The target is the ferric uptake regulator family protein from Priestia koreensis.

Target sequence: MLKTKYLTYLKEKGCNCTPQRTMILSYLNDYGDTFISLRTMMKNIKKQNPHITYRTVQRNIYLFVEIGLLTTMIINGQEGFRLNL

Starting nanobody, numbered sequentially along the chain: QVQLQESGGGLVQAGGSLRLSCAGSGRSSRFFEVAWFRQAPGKEREFVSSILVYTGSTVYRDSVKGRFTIARDNAANAVYLQMNSLKPEDTAVYYCAAENIITDETYWGQGTQVTVSS

Computed backbone of the complex, before any changes:
């Protein structure tokens, strides 16, 4: 279940809470404090959302970094992402 | 309001080089993708090159590969197009277009003329 605080944060930053954004955030929320890569995200997201594209997920991940919803870190040469709230 | 400004166009002889710049002004100059297009008189506007701002990933029209380079200047918050080995068929008005990361809106510059003489 996605926490209301993330949806409120999106709205405060002028971002629509689209079904795709809500789904990506719900997935990230399940990983808690773990940094995960875009590659790992795509593998799992496609299991339930086979039509979503890499570009769609990528664009929304960098939107979330830009507005402060996600923190990014390089781990073993690979960029990972985690919820910052 | 976001405004895009192209610069660096001009007249050059075949085989020469020009560097075009695309810069945004205003608070909402956070872009996901920046692209260059060109349009010669009487022809359709065509894609030249693009860059994904956050990753540095680039795409080029086949006819410009190896001659043109698109890159981001993070310090200047600008994107440039380095055009080398210019040919008369490169003559066109060059436009930059940028997709805003937050609003998903695409902004266009007013264009800069590039003329390559024989």
């Amino acid at each position: 279940m996605l926490k209301t605080k993330y949806l409120t944060y999106l709205k405060e930053k002028g971002c629509n809470c689209t079904p795709q954004r809500t789904m990506i955030l719900s997935y990230l929320n399940d990983y808690g404090d773990t940094f995960i890569s875009l590659r790992t995200m795509m593998k799992n997201i496609k299991k339930q959302n086979p039509h979503i594209t890499y570009r769609t997920v990528q664009r929304n991940i960098y939107l979330f970094v830009e507005i402060g919803l996600l923190t990014t870190m390089i781990i073993n040469g690979q960029e990972g992402f985690r919820l910052n709230l | 309001q976001v405004q895009l400004q192209e610069s660096g166009g001009g007249l050059v002889q075949a085989g020469g080089s020009l560097r075009l710049s695309c810069a945004g002004s205003g608070r909402s100059s956070r872009f996901f993708e920046v692209a260059w297009f060109r349009q010669a008189p009487g022809k359709e506007r065509e894609f030249v090159s693009s860059i994904l701002v956050y990753t540095g990933s680039t795409v080029y029209r086949d006819s410009v590969k190896g001659r043109f380079t698109i890159a981001r200047d993070n310090a200047a918050n600008a994107v440039y197009l380095q055009m080398n080995s210019l040919k008369p068929e490169d003559t066109a008005v060059y436009y930059c277009a940028a997709e805003n990361i937050i609003t998903d809106e695409t902004y266009w510059g007013q264009g800069t003329q590039v003329t390559v003489s024989s």

Every outcome here is a prediction drawn from computed structures of the complex, with nothing measured.

## I102N

We begin in the binder's CDR3 with I102N, which is predicted to bind better. The isoleucine only grazes the target. Asparagine hydrogen-bonds to the backbone of G14 in a target loop, engages the target's R21 through both side chain and backbone, and rests against C15 and L63. Elsewhere, binder F32 gains contact with target Q58, while binder N100 loses a backbone hydrogen bond to target R59. The amide seems to find polar partners that a hydrocarbon cannot use. This variant becomes the parent sequence.

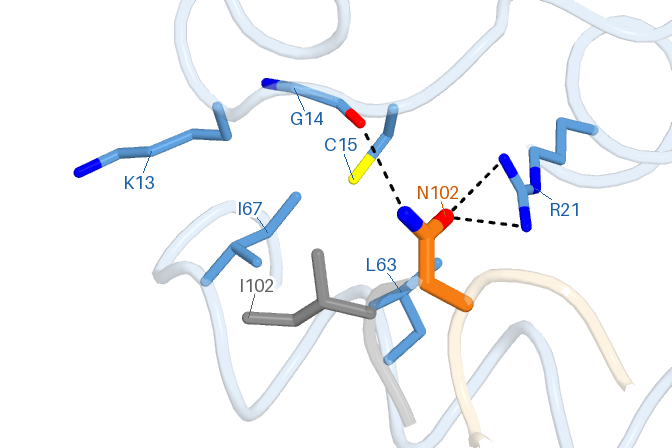
I102N near target G14, C15, R21 and L63, with the old side chain gray, the new one orange and target residues blue. These views use one predicted model apiece and draw its polar contacts as dashes; the discussion ignores those that don't recur across predictions.

## Y54T

Over in CDR2, Y54T is computed to be strongly unfavorable. The tyrosine lies against Y62 on a target helix and hydrogen-bonds to nearby E66. With threonine, the model cannot place the binder reliably. A hydroxyl on such a short, ringless side chain probably cannot do both jobs.

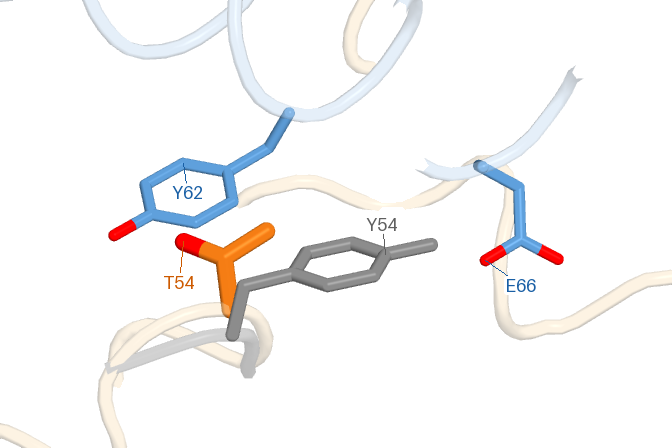
Y54T laid onto the parent's pose, beside target Y62 and E66.

## R30H

R30H, in CDR1, is predicted to bind worse. Arginine forms a salt bridge with the target's E66. Histidine still touches that glutamate and hydrogen-bonds to it, but is usually neutral, so the lost charge pairing is the likely cost. We keep arginine.

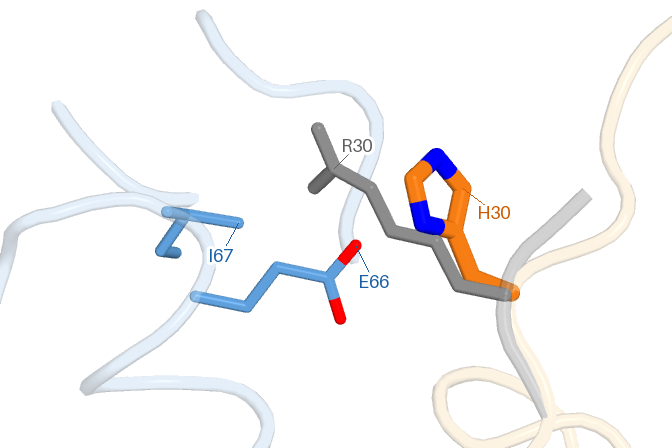
R30H beside target E66 and I67.

## E99D and N102I

Now two CDR3 substitutions together, E99D and N102I, and predicted binding is far worse. Aspartate preserves the glutamate's salt bridges to target R55 and R59. Restoring isoleucine at 102 gives up the hydrogen bonds to G14 and R21, leaving contact with L63. That reversal plausibly explains part of the drop, though the shorter acid may contribute too.

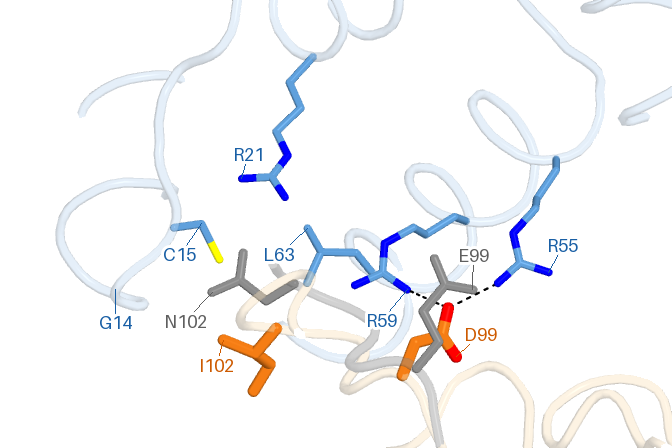
E99D and N102I with target G14, C15, R21, R55, R59 and L63.

## I101V

What about I101V, also in CDR3? It is computed to be highly unfavorable. The isoleucine sits against target Y62 and L63 while its backbone hydrogen-bonds to R59. Valine is just one carbon smaller, yet no dependable binding arrangement emerges. The contacts alone don't explain so large an effect.

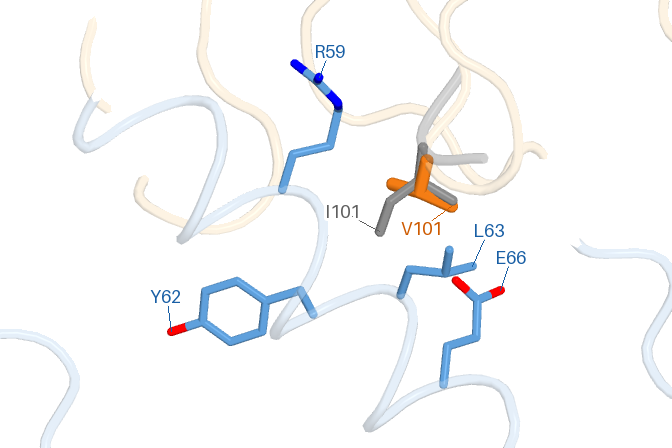
I101V among target R59, Y62, L63 and E66.

## E99P

With E99P, the binder is predicted to bind much worse. The glutamate pairs with the target's R55 and R59, and the proline variant has no trustworthy pose. Proline removes the charge and constrains the backbone, and either could upset CDR3.

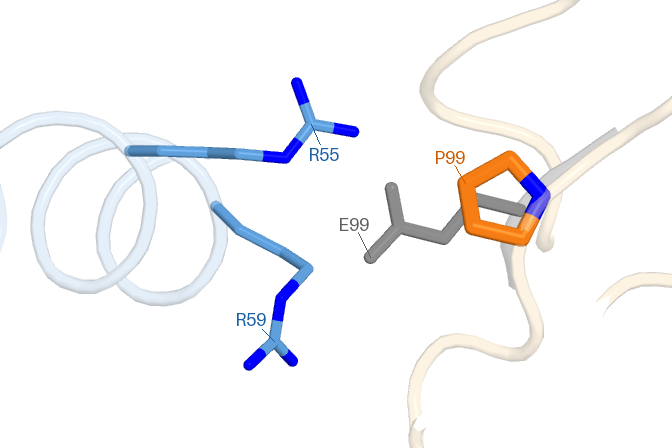
E99P overlaid on the parent's pose, near target R55 and R59.

## I101Y

Back at binder position 101, I101Y is computed to be very unfavorable, and the binder's placement becomes uncertain. A large, flat ring may be unable to reproduce isoleucine's fit against target Y62 and L63.

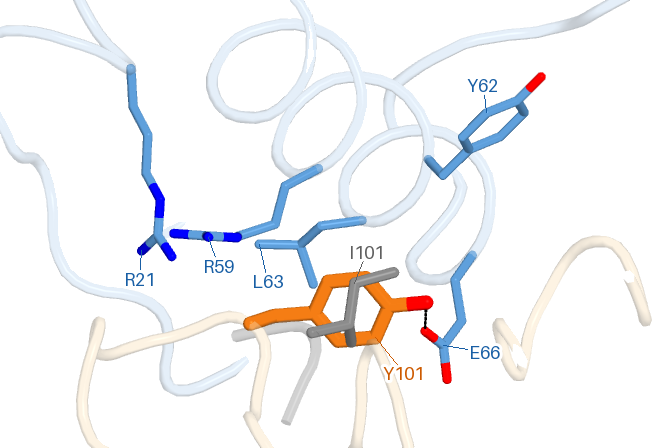
I101Y with target R21, R59, Y62, L63 and E66.

## N100D and D104S

Next come N100D and D104S in CDR3, a pair predicted to bind better. Position 100 only brushes the target's R59, before and after. Position 104 gives up a salt bridge to that arginine, with serine making only faint contact. So the contacts don't explain the gain. Perhaps moving the negative charge along the loop suits this basic patch, but we cannot credit either substitution alone. Both enter the parent sequence.

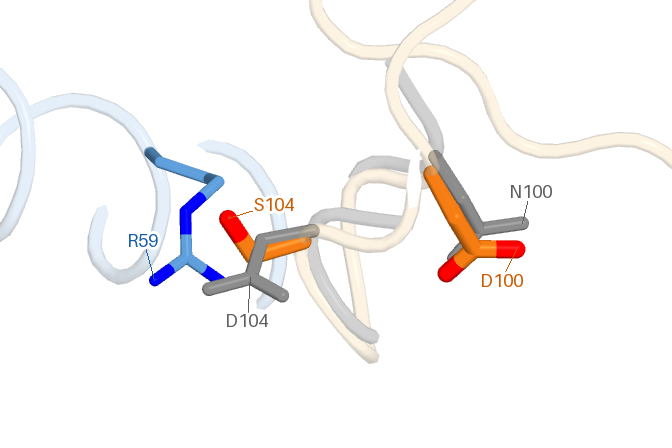
N100D and D104S around target R59.

## L52I and I101E

Combining L52I in CDR2 with I101E gives far worse predicted binding. The model finds no convincing arrangement. Binder L52 hardly meets target R55 and Q58, whereas I101 nestles against R59, Y62 and L63. Putting a charge on that largely hydrophobic contact is a reasonable suspect, although L52I is never tested separately.

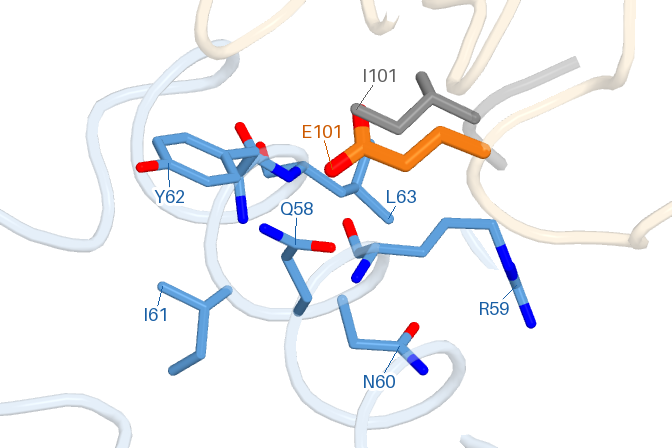
I101E laid onto the parent's pose, near target R59, Y62 and L63.

## E99Q and I101A

E99Q with I101A is computed to be unfavorable. Glutamine trades the salt bridges to target R55 and R59 for a hydrogen bond to R55. Alanine keeps the backbone bond to R59 and touches L63, but loses Y62. Meanwhile, binder Y54 loses its hydrogen bond to E66, and binder R30 gains one to the target's K13 backbone. Weaker charge pairing and less hydrophobic contact could both matter. Notice that this pair fares less badly than valine alone, so size at 101 cannot be the whole story.

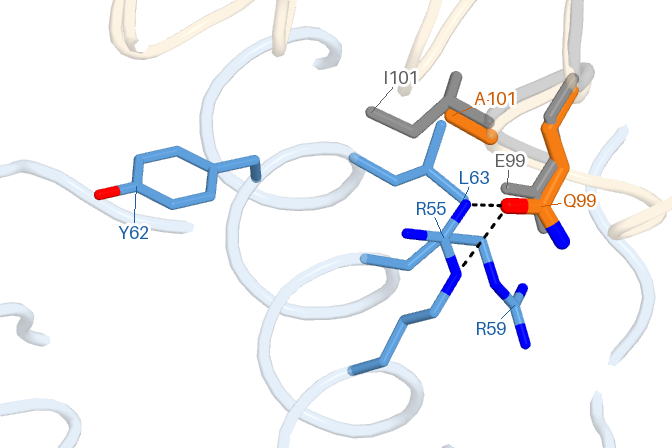
E99Q and I101A with target R55, R59, Y62 and L63.

## Y54N

Returning to CDR2, Y54N is predicted to bind far worse, with no reliable pose. Tyrosine contacts target Y62 and E66 and hydrogen-bonds to the latter. Asparagine can donate hydrogen bonds too, but like threonine it lacks a ring, suggesting that polarity alone is insufficient.

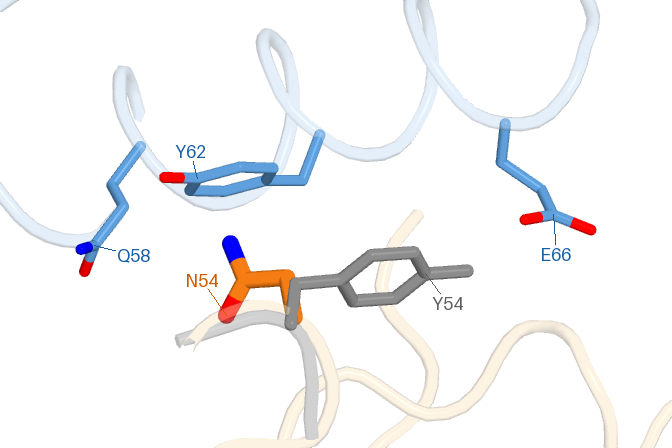
Y54N overlaid on the parent's pose, beside target Q58, Y62 and E66.

## F32Y

In CDR1, the computed effect of F32Y is sharply unfavorable. Phenylalanine lies against R55, Q58 and R59 on the target helix. Add a hydroxyl, and the model no longer settles on a placement. There may be no room or partner for that oxygen.

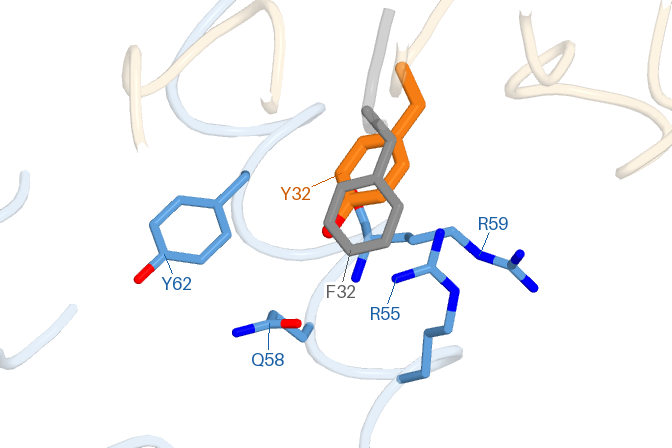
F32Y among target R55, Q58, R59 and Y62.

## I101Y and N102Y

Adjacent tyrosines, I101Y and N102Y, are predicted to bind much worse. The parent sequence uses these positions to contact target Y62 and L63 and to hydrogen-bond with R59, G14 and R21. The variant's pose is too uncertain to read. I101Y already fares badly alone, so we learn little about tyrosine at 102.

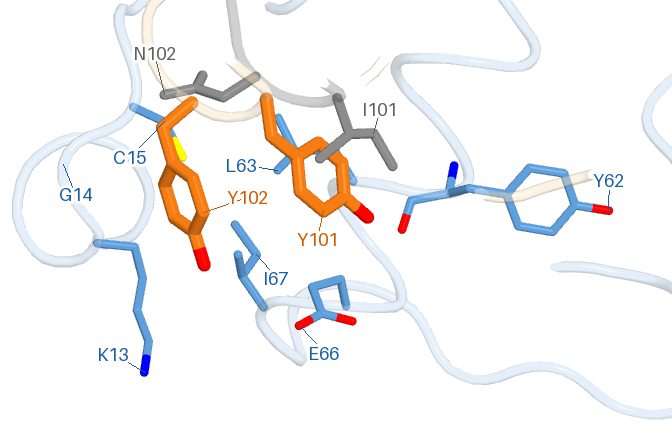
I101Y and N102Y near target G14, C15, Y62 and L63.

## Y54H

Another substitution at 54, Y54H, is computed to be favorable. Histidine keeps what tyrosine has: contact with target Y62 and E66, and the hydrogen bond to E66. Unlike threonine and asparagine, it combines an aromatic ring with a donor, which seems to suit this spot. The contacts don't reveal why it outdoes tyrosine. H54 joins the parent sequence.

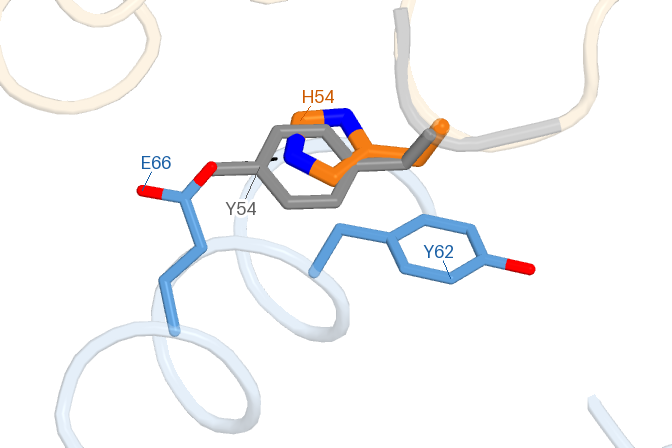
Y54H beside target Y62 and E66.

## T55I and I101K

Pair T55I in CDR2 with I101K, and the variant is predicted to bind far worse, without a credible pose. Binder T55 and I101 both lean on target Y62. Isoleucine might crowd that ring, while lysine would bring a positive charge near L63 and the already positive R59. We cannot separate the two effects.

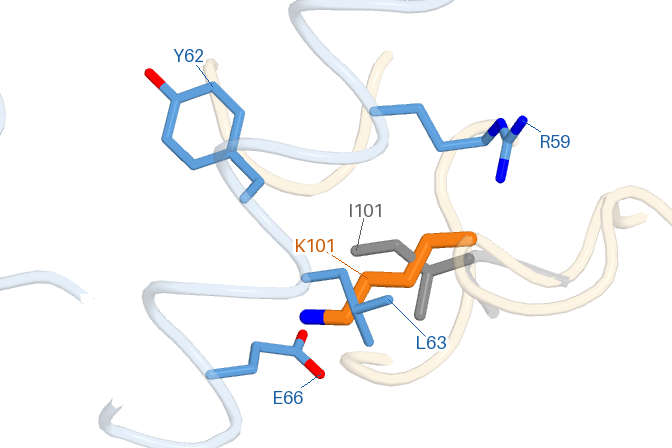
I101K laid onto the parent's pose, with target R59, Y62, L63 and E66.

## F32W

F32W is computed to be strongly unfavorable. Tryptophan retains phenylalanine's contacts with target Q58 and R59, but loses R55 and reaches Y62 instead. Taken with the tyrosine result, this suggests a site that fits a plain phenyl ring and tolerates enlargement poorly.

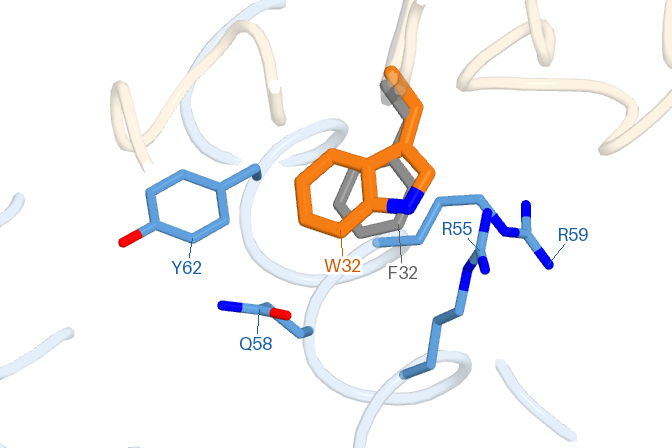
F32W among target R55, Q58, R59 and Y62.

## E33R and T55M

For E33R in CDR1 together with T55M, predicted binding is much worse and the pose is unresolved. Binder E33 forms a salt bridge with target R55, so arginine would presumably turn attraction into repulsion. Methionine also replaces the compact threonine against target Y62, and may share the blame.

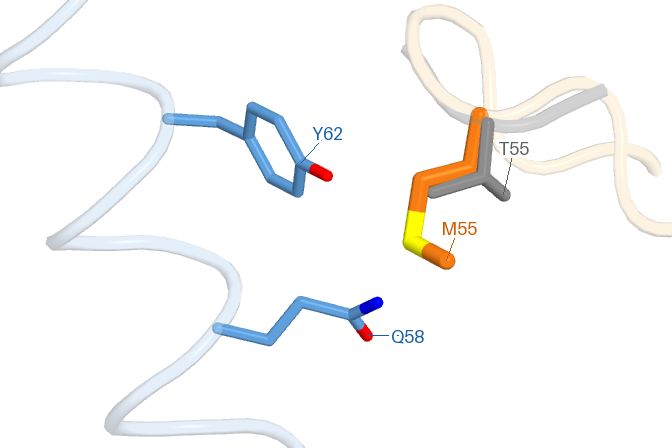
T55M overlaid on the parent's pose, near target Q58 and Y62.

## H54M

H54M is predicted to bind far worse, and the binder cannot be positioned with confidence. Methionine offers neither histidine's ring against target Y62 nor its donor for E66, consistent with the other substitutions here. The parent sequence keeps histidine.

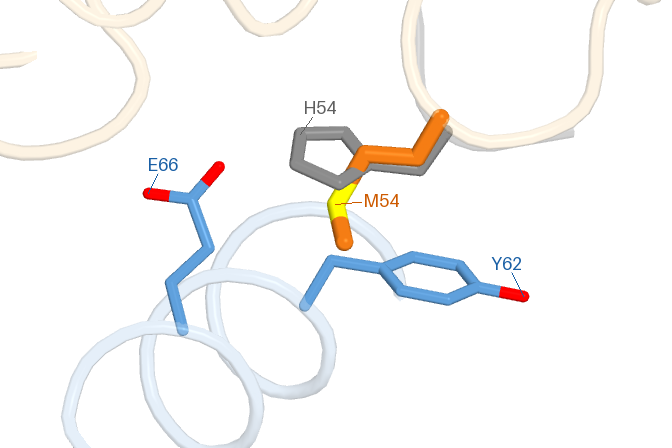
H54M laid onto the parent's pose, beside target Y62 and E66.

## What this target wants

The best design carries Y54H, N100D, I102N and D104S. It is predicted to bind far better than the starting nanobody, with a confidently modeled interface.

Final sequence: QVQLQESGGGLVQAGGSLRLSCAGSGRSSRFFEVAWFRQAPGKEREFVSSILVHTGSTVYRDSVKGRFTIARDNAANAVYLQMNSLKPEDTAVYYCAAEDINTSETYWGQGTQVTVSS

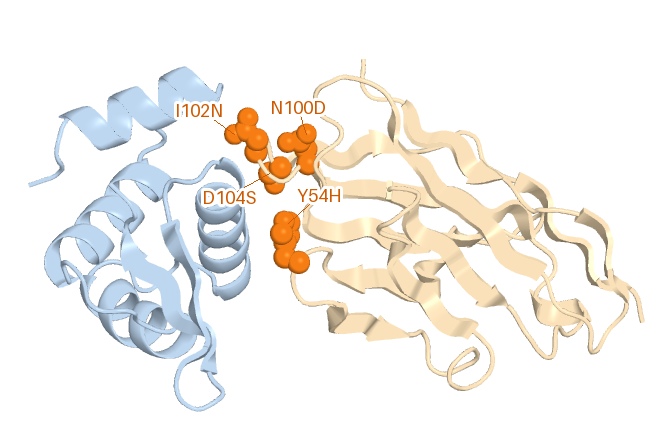
The final complex, with the target pale blue, the binder pale orange and side chains that differ from the start as orange spheres.

So what do the predictions favor? First, complementary charges: binder E33 facing target R55, E99 facing R55 and R59, and R30 facing E66. Second, closely fitted side chains along the target helix: F32 against R55, Q58 and R59, I101 against Y62 and L63, and T55 beside Y62. Third, well-placed hydrogen bonds: an aromatic donor at 54, preferably histidine, for E66, and asparagine at 102 for the G14 backbone and R21. D100 and S104 are favored as a pair, despite little direct contact.

The predictions argue against larger rings at 32, ringless residues at 54, histidine at 30, proline at 99 and every replacement tried for I101. Variants that remove or reverse the charge at 99 or 33, or enlarge T55, also fare worse, though mostly alongside other substitutions, so treat those lessons as more tentative.